An arginine projects from a helix of the RteC protein, our target, in a site it shares with tyrosines, methionines and a loop bearing a cysteine. Facing that site is a helical minibinder of 67 residues.

The target sequence: MNEFYPNNQRQQDEAERKDRMNKAIGQLGKEMEQLLKLTPEHKNYYWKGTTTDLIEMVYDTYMMCELRDRRGCPFTFKHMIHHVCSVLHVYEPRNPRAYVHRARMRKEVRQTAFLDRYAALMRHDSNPMKSLIGRVSGRD

The starting binder: MREQIRSTRRRMRTAVNAYEEAEREGRENGSSPERNRRELAILVDMYARLRELLRRLERELAAAEAQ

Predicted complex (target, then binder):
Amino acid sequence: MNEFYPNNQRQQDEAERKDRMNKAIGQLGKEMEQLLKLTPEHKNYYWKGTTTDLIEMVYDTYMMCELRDRRGCPFTFKHMIHHVCSVLHVYEPRNPRAYVHRARMRKEVRQTAFLDRYAALMRHDSNPMKSLIGRVSGRD
Amino acid sequence: MREQIRSTRRRMRTAVNAYEEAEREGRENGSSPERNRRELAILVDMYARLRELLRRLERELAAAEAQ
Repeated sequence: MNEFYPNNQRQQDEAERKDRMNKAIGQLGKEMEQLLKLTPEHKNYYWKGTTTDLIEMVYDTYMMCELRDRRGCPFTFKHMIHHVCSVLHVYEPRNPRAYVHRARMRKEVRQTAFLDRYAALMRHDSNPMKSLIGRVSGRD
Repeated sequence: MREQIRSTRRRMRTAVNAYEEAEREGRENGSSPERNRRELAILVDMYARLRELLRRLERELAAAEAQ
């Protein structure tokens, strides 16, 4: 009698998860567009996450293949990493793709991916980026 | 419809550029061949899906304009 409902609930749960992940990467891409418009002269921002989190974020948005500069040219991954590290004052890794690969190996050992954590934050916050990027108010 | 076609074509070109970058970086940085191959496979798969979407959008546009 009720055996039908468990299968439908599982399908619905997975569809909701996929929808949340799609919304998260889409919103993250919009935030990346704003970060890529900042210049290094904007000296009052800093990244509150880990370097690996930042690199994963840049990689995930880069792999959307949707981001373009003002001239309509696609970004390279290294260019995006350089720019984002410069404006958020993160020490730029020499081989950022190695950071991505290490993060993925750690997922196999139960490390939660940045995008998963970002999507979880979005369940309660329409723009979690506001809490991941700080502003230096200067004299304090 | 036409904006979706333009957007899809842009994404396809971007995926080609991303593929070329990953391939070049694999040669220059000595990355693991398995790691590099996985990234390239993702980009090839994305390109194939975008190409299917583009063909569908182009058929829909052609049908709409024939009205």

Every structure and binding effect here is inferred by computation, and none is observed. Each candidate is compared with the parent sequence, meaning the best design so far.

## Tyrosines at 11 and 17

Does R11Y+N17Y reduce the binder's affinity for the target? Yes, predicted affinity falls.

On the binder's first helix, Arg11 forms a salt bridge with target Glu66 and a hydrogen bond to the Met64 backbone, while binder Asn17 rests against target Pro74. The candidate cannot be placed reliably on the target. Losing the charge pair may be responsible, but the two swaps cannot be judged separately here.

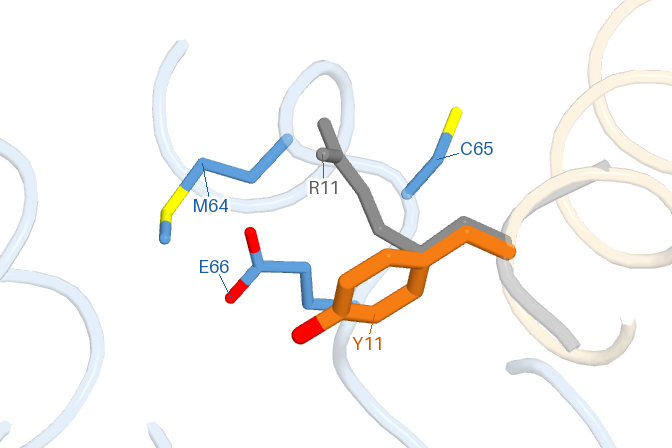
R11Y is overlaid on the parent's pose, with the old side chain gray, the new one orange, and target Met64, Cys65 and Glu66 blue. These views use one predicted model apiece and draw its polar contacts as dashes; the description keeps to bonds found in a majority of the models.

## Methionine at 39

Can you tell whether E39M affects binding? It seems to: modelled binding weakens sharply.

Glu39, on the binder's second helix, lies against target Tyr59 and pairs its charge with target Arg97, the arginine we began with. Methionine has similar reach but no charge, and no dependable arrangement emerges, which suggests that the carboxylate matters.

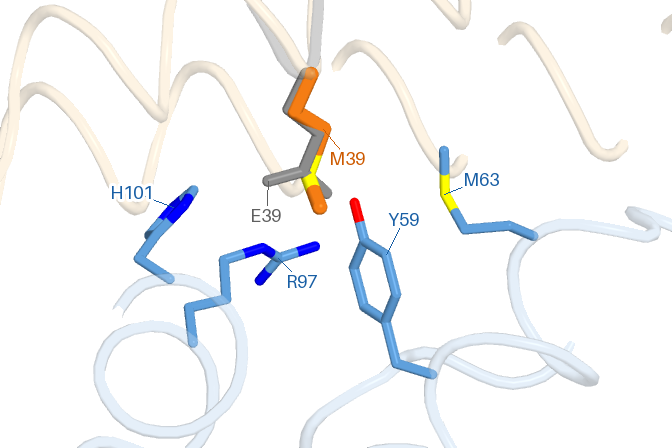
E39M is overlaid on the parent's pose beside target Tyr59, Met63, Arg97 and His101.

## Tyrosine at 22

How would you characterise the effect of A22Y? Very unfavourable: predicted binding suffers greatly.

Binder Ala22, on the first helix, only grazes target Arg97. With tyrosine there, the binder's position becomes uncertain. A light contact need not mean spare room, and the ring may crowd the arginine.

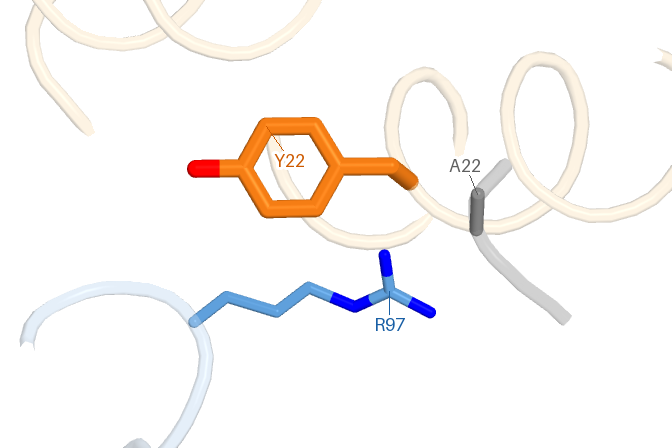
A22Y is shown with target Arg97.

## Glutamine at 29

Does N29Q cost any affinity? No, computed affinity stays about where it was.

Asn29, late in the binder's first helix, scarcely reaches target Asn95. Glutamine, one carbon longer, makes a hydrogen bond to it. That bond may merely replace one to water, and the swap is not kept.

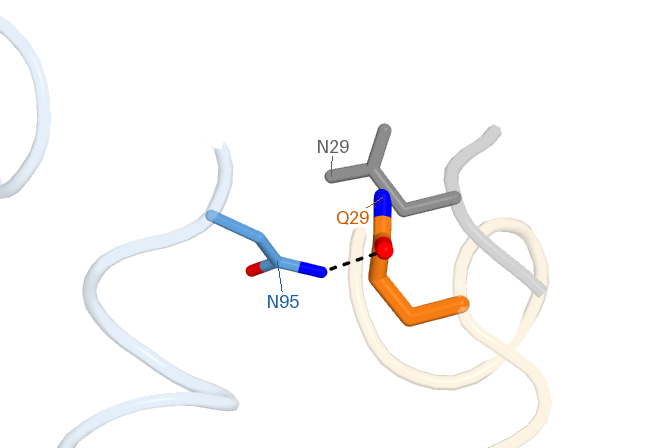
N29Q is shown with target Asn95.

## Serine at 15, aspartate at 39

Does A15S+E39D change how the binder binds? Apparently so: predicted binding is much weaker.

Ala15, on the binder's first helix, just brushes target Cys65, and serine makes that spot more polar. Aspartate keeps the charge of binder Glu39 but may fall short of target Tyr59 and Arg97. With simultaneous swaps and no trustworthy model of the complex, that explanation is tentative.

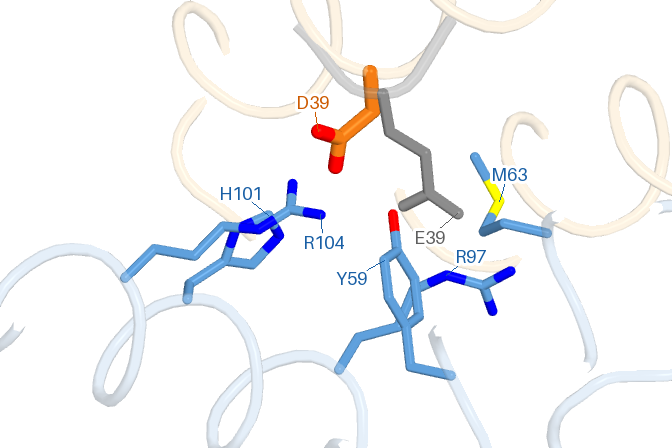
E39D is overlaid on the parent's pose beside target Tyr59, Met63, Arg97, His101 and Arg104.

## Arginine at 14

What is the effect of T14R? Unfavourable: binding is expected to suffer.

Thr14, on the binder's first helix, nestles against target Cys65 and Pro74 and hydrogen bonds to Arg68 in the same loop. The candidate finds no settled position. Arginine is probably too bulky here, and would bring positive charge toward another arginine.

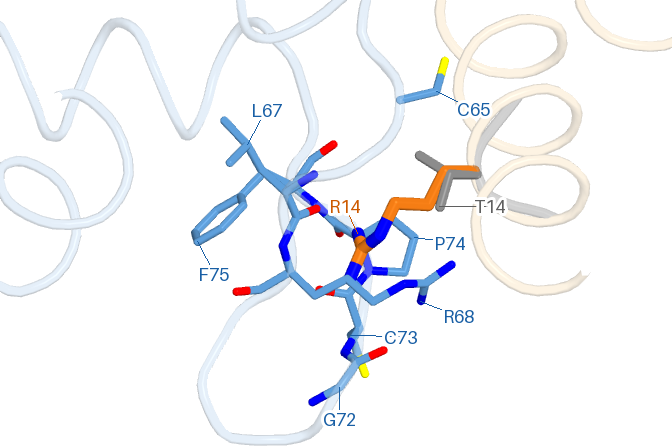
T14R is overlaid on the parent's pose beside target Cys65, Leu67, Arg68, Gly72, Cys73, Pro74 and Phe75.

## Glycine at 46

Does M46G lower affinity? No, the prediction is roughly unchanged.

Met46, on the binder's second helix, leans on target Cys65. With glycine, the binder sits differently and this position only skims target Pro74. The new arrangement may compensate for the missing side chain. The parent sequence keeps methionine.

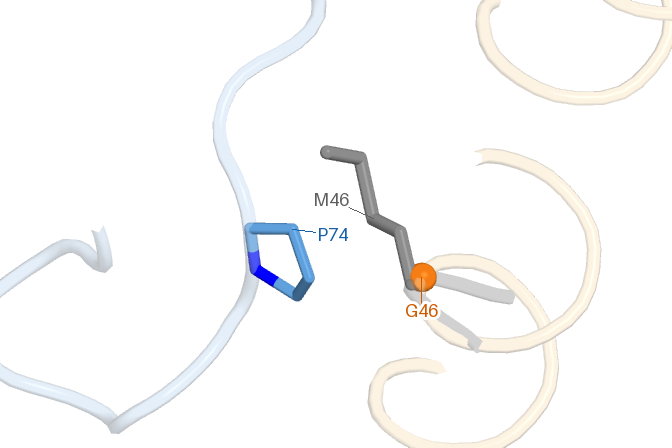
M46G is shown near target Pro74, with the parent overlaid on the new pose.

## Leucine at 15, aspartate at 43

Would you say A15L+L43D affects binding? It seems to: computed binding drops steeply.

Leu43, on the binder's second helix, makes a hydrophobic contact with target Met63, where a charged aspartate would be costly to bury. Leucine at 15 meanwhile adds bulk near target Cys65. Either swap could explain why no convincing complex emerges.

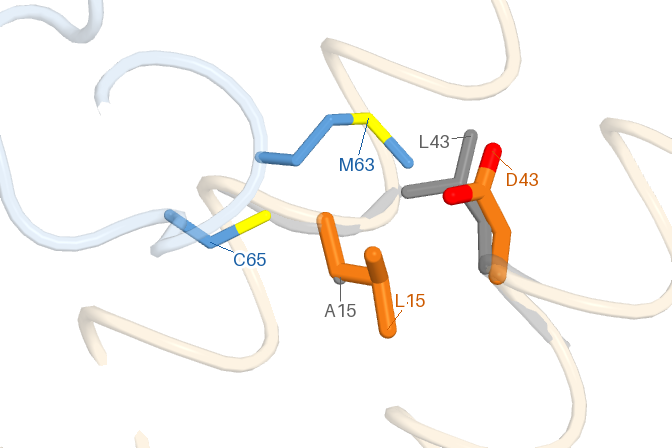
A15L+L43D is overlaid on the parent's pose beside target Met63 and Cys65.

## Glutamine at 11

How should we describe the effect of R11Q? Unfavourable: predicted binding declines.

This time binder Arg11 changes alone, and the placement is again unreliable. Glutamine could still donate a hydrogen bond but cannot form the salt bridge to target Glu66, so arginine's charge, its reach or both appear useful.

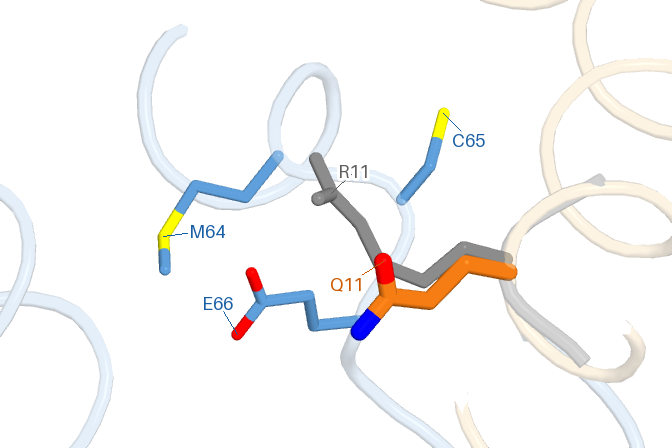
R11Q is overlaid on the parent's pose beside target Met64, Cys65 and Glu66.

## Phenylalanine at 43

Does L43F reduce affinity? Yes, modelled affinity falls a long way.

Phenylalanine is hydrophobic, like the leucine it replaces against target Met63, yet the binder loses its well-defined position. Shape probably matters too: a broad, rigid ring may not fit where a branched chain does.

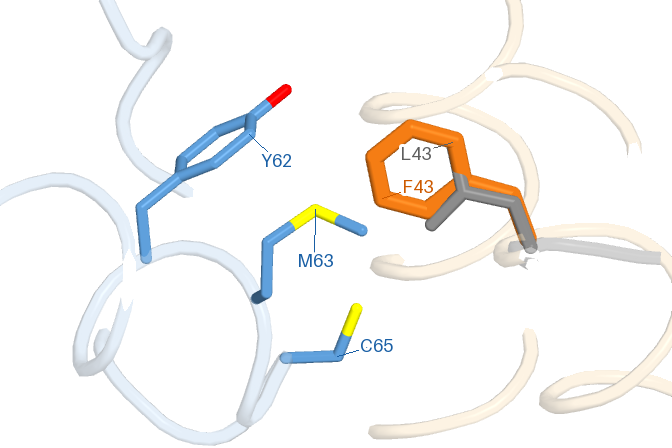
L43F is overlaid on the parent's pose beside target Tyr62, Met63 and Cys65.

## Valine at 22

Does A22V make a difference to binding? It appears to: predicted binding weakens.

Valine adds bulk where the binder's alanine hardly meets target Arg97, and the resulting complex is uncertain. The loss is smaller than with tyrosine, which fits crowding, although valine is also a poorer helix former than alanine.

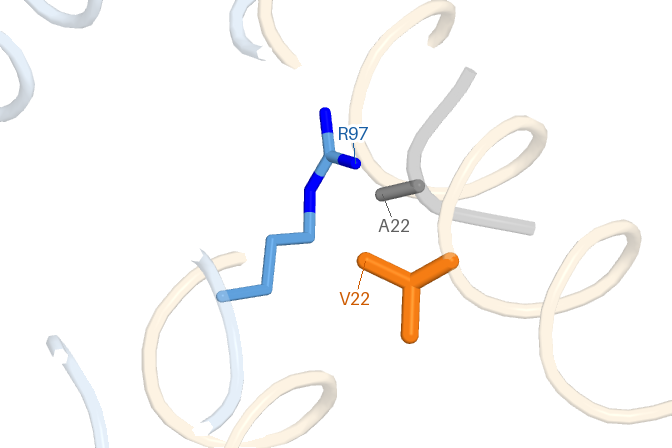
A22V is shown with target Arg97.

## Aspartate at 25

How would you judge the effect of E25D? Highly favourable: predicted binding improves greatly.

Glu25, on the binder's first helix, lies against target Arg97 and forms a salt bridge with it. Aspartate keeps the contact, without the bridge in this model, and binder Asn29 now settles against target Asn95. A shorter side chain may allow a closer fit, but the contacts do not explain so large a gain. This candidate becomes the parent sequence.

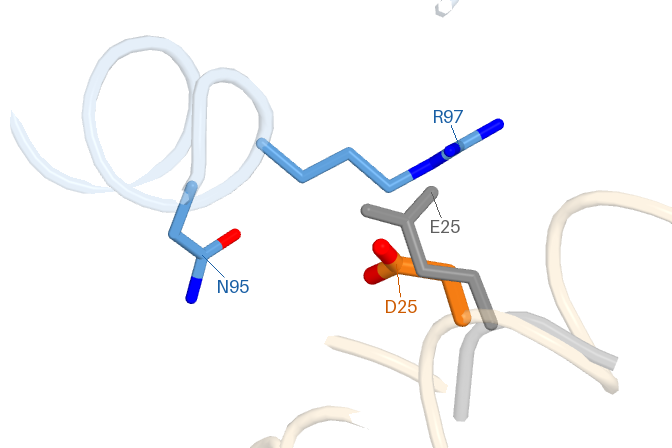
E25D is shown with target Asn95 and Arg97.

## Lysine at 21

Does E21K weaken the binder's hold? No, expected affinity is about the same.

In the parent sequence, first-helix Glu21 touches target Thr76 and Phe77 and hydrogen bonds to target Tyr62 and the backbone of Phe77 and Lys78. Lysine finds no lasting partner, and the binder sits differently. The lost contacts do not explain an even result, though the shift may offset them. Glu21 stays.

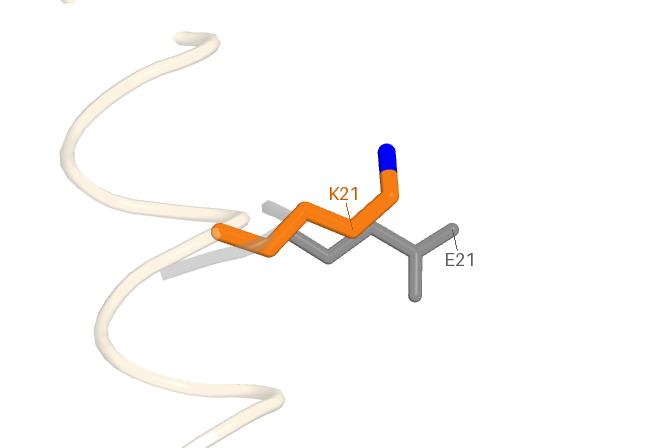
E21K is shown with the parent overlaid on the new pose and no target residue near enough to draw.

## Asparagine at 35, tyrosine at 46

Can you tell whether R35N+M46Y alters binding? It seems to: modelled binding is far weaker.

On the binder's second helix, Arg35 lies along target His101 and Met46 meets target Cys65. The candidate has no clear docking position. Asparagine may be too short, or tyrosine too large for a position that tolerates glycine, but neither swap is tested alone.

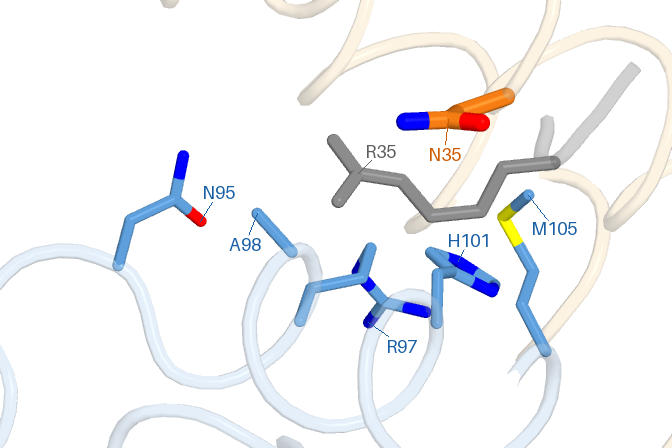
R35N is shown with target Asn95, Arg97, Ala98, His101 and Met105.

## Valine at 18

What does A18V do to binding? The effect is favourable: computed binding improves.

Ala18, on the binder's first helix, touches target Tyr62. Valine reaches target Cys65 as well, plausibly filling a small hydrophobic gap. Binder Ala15 and Asn17 gain contact with target Cys65 and Pro74, respectively.

There are trade-offs. Binder Glu21 loses its packing against target Phe77 and its bond to the Lys78 backbone, binder Asn29 eases off target Asn95, and binder Arg35 nears the like charge of target Arg104. A18V joins E25D in the parent sequence.

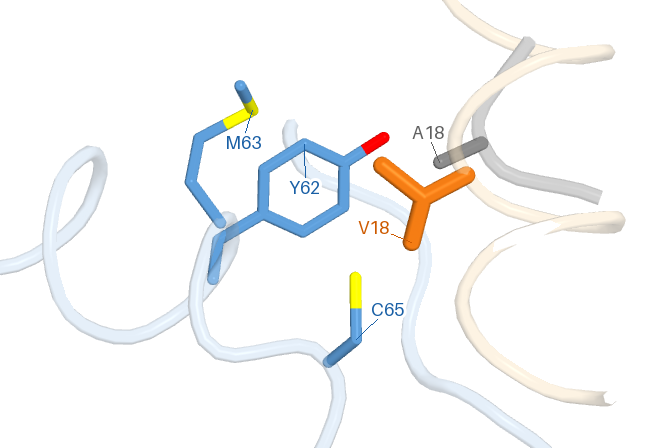
A18V is shown with target Tyr62, Met63 and Cys65.

## Serine at 39

Does E39S reduce affinity? Yes, predicted affinity drops heavily.

Binder Glu39 by now hydrogen bonds to target Tyr59 and His101, presses against Met63 and forms its salt bridge with Arg97. Serine, in a repositioned binder, instead bonds to the backbone of target Met63 and Met64 and touches Cys65. These contacts seem a poor substitute, and every replacement tried here fits a need for both length and negative charge.

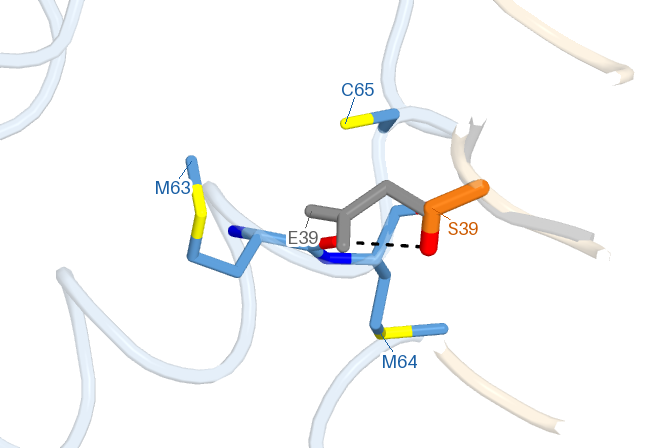
E39S is shown near target Met63, Met64 and Cys65, with the parent overlaid on the new pose.

## Glutamate at 10, alanine at 17

Would you expect R10E+N17A to affect binding? It seems to: predicted binding strengthens.

Arg10, on the binder's first helix, sits against target Arg68, positive beside positive. Glutamate keeps the contact and makes it a salt bridge, while alanine at 17 still meets target Pro74. Binder Thr14 regains its hydrogen bond to target Arg68, and binder Glu21 its packing against target Phe77. Charge reversal is an appealing explanation, but neither swap is isolated. Both are carried forward.

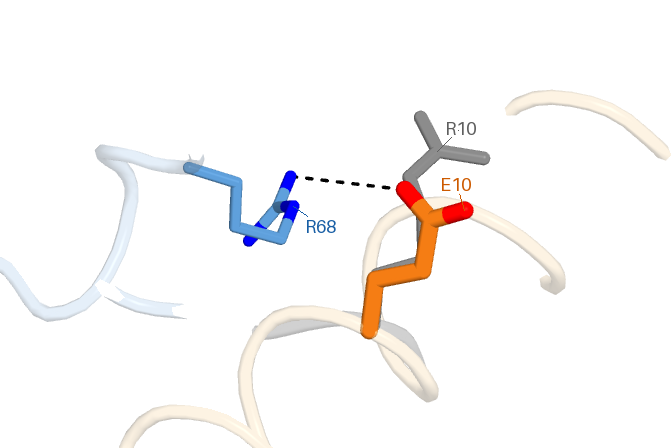
R10E is shown with target Arg68.

## What does this target want?

The best design overall carries R10E+N17A+A18V+E25D and is predicted to bind far better than the start, with a confidently modelled interface.

Its sequence: MREQIRSTRERMRTAVAVYEEAERDGRENGSSPERNRRELAILVDMYARLRELLRRLERELAAAEAQ

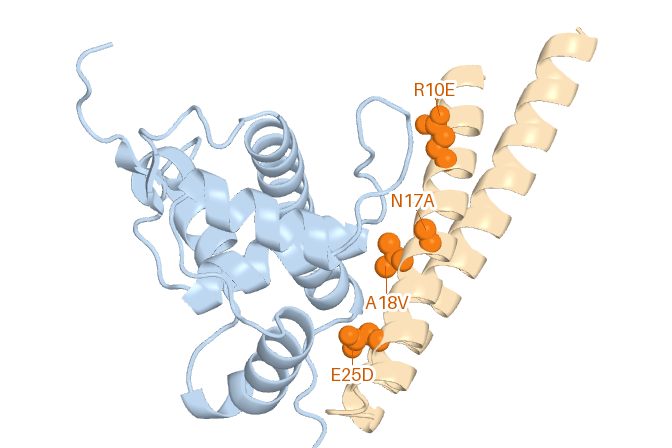
The whole final complex shows the target in pale blue and the binder in pale orange, with side chains that differ from the start as orange spheres.

The predictions favour acidic side chains around target Arg97, which forms salt bridges with binder Glu21, Asp25 and Glu39 in the final model. Length matters: they prefer glutamate at 39 and aspartate at 25. Along the target's loop, they favour complementary charges, with binder Arg11 facing target Glu66 and binder Glu10, tested only alongside Ala17, facing target Arg68.

Between these charges, the models favour modest side chains that fit closely: binder Thr14 against target Cys65 and Pro74, binder Val18 against target Tyr62 and Cys65, and binder Leu43, beside the untested Ile42, against target Met63. Binder positions 21 and 46 each tolerate a drastic swap, though the binder shifts in response.

The predictions argue against replacing binder Glu39 or Arg11, enlarging Ala22, or putting arginine at 14 or phenylalanine at 43.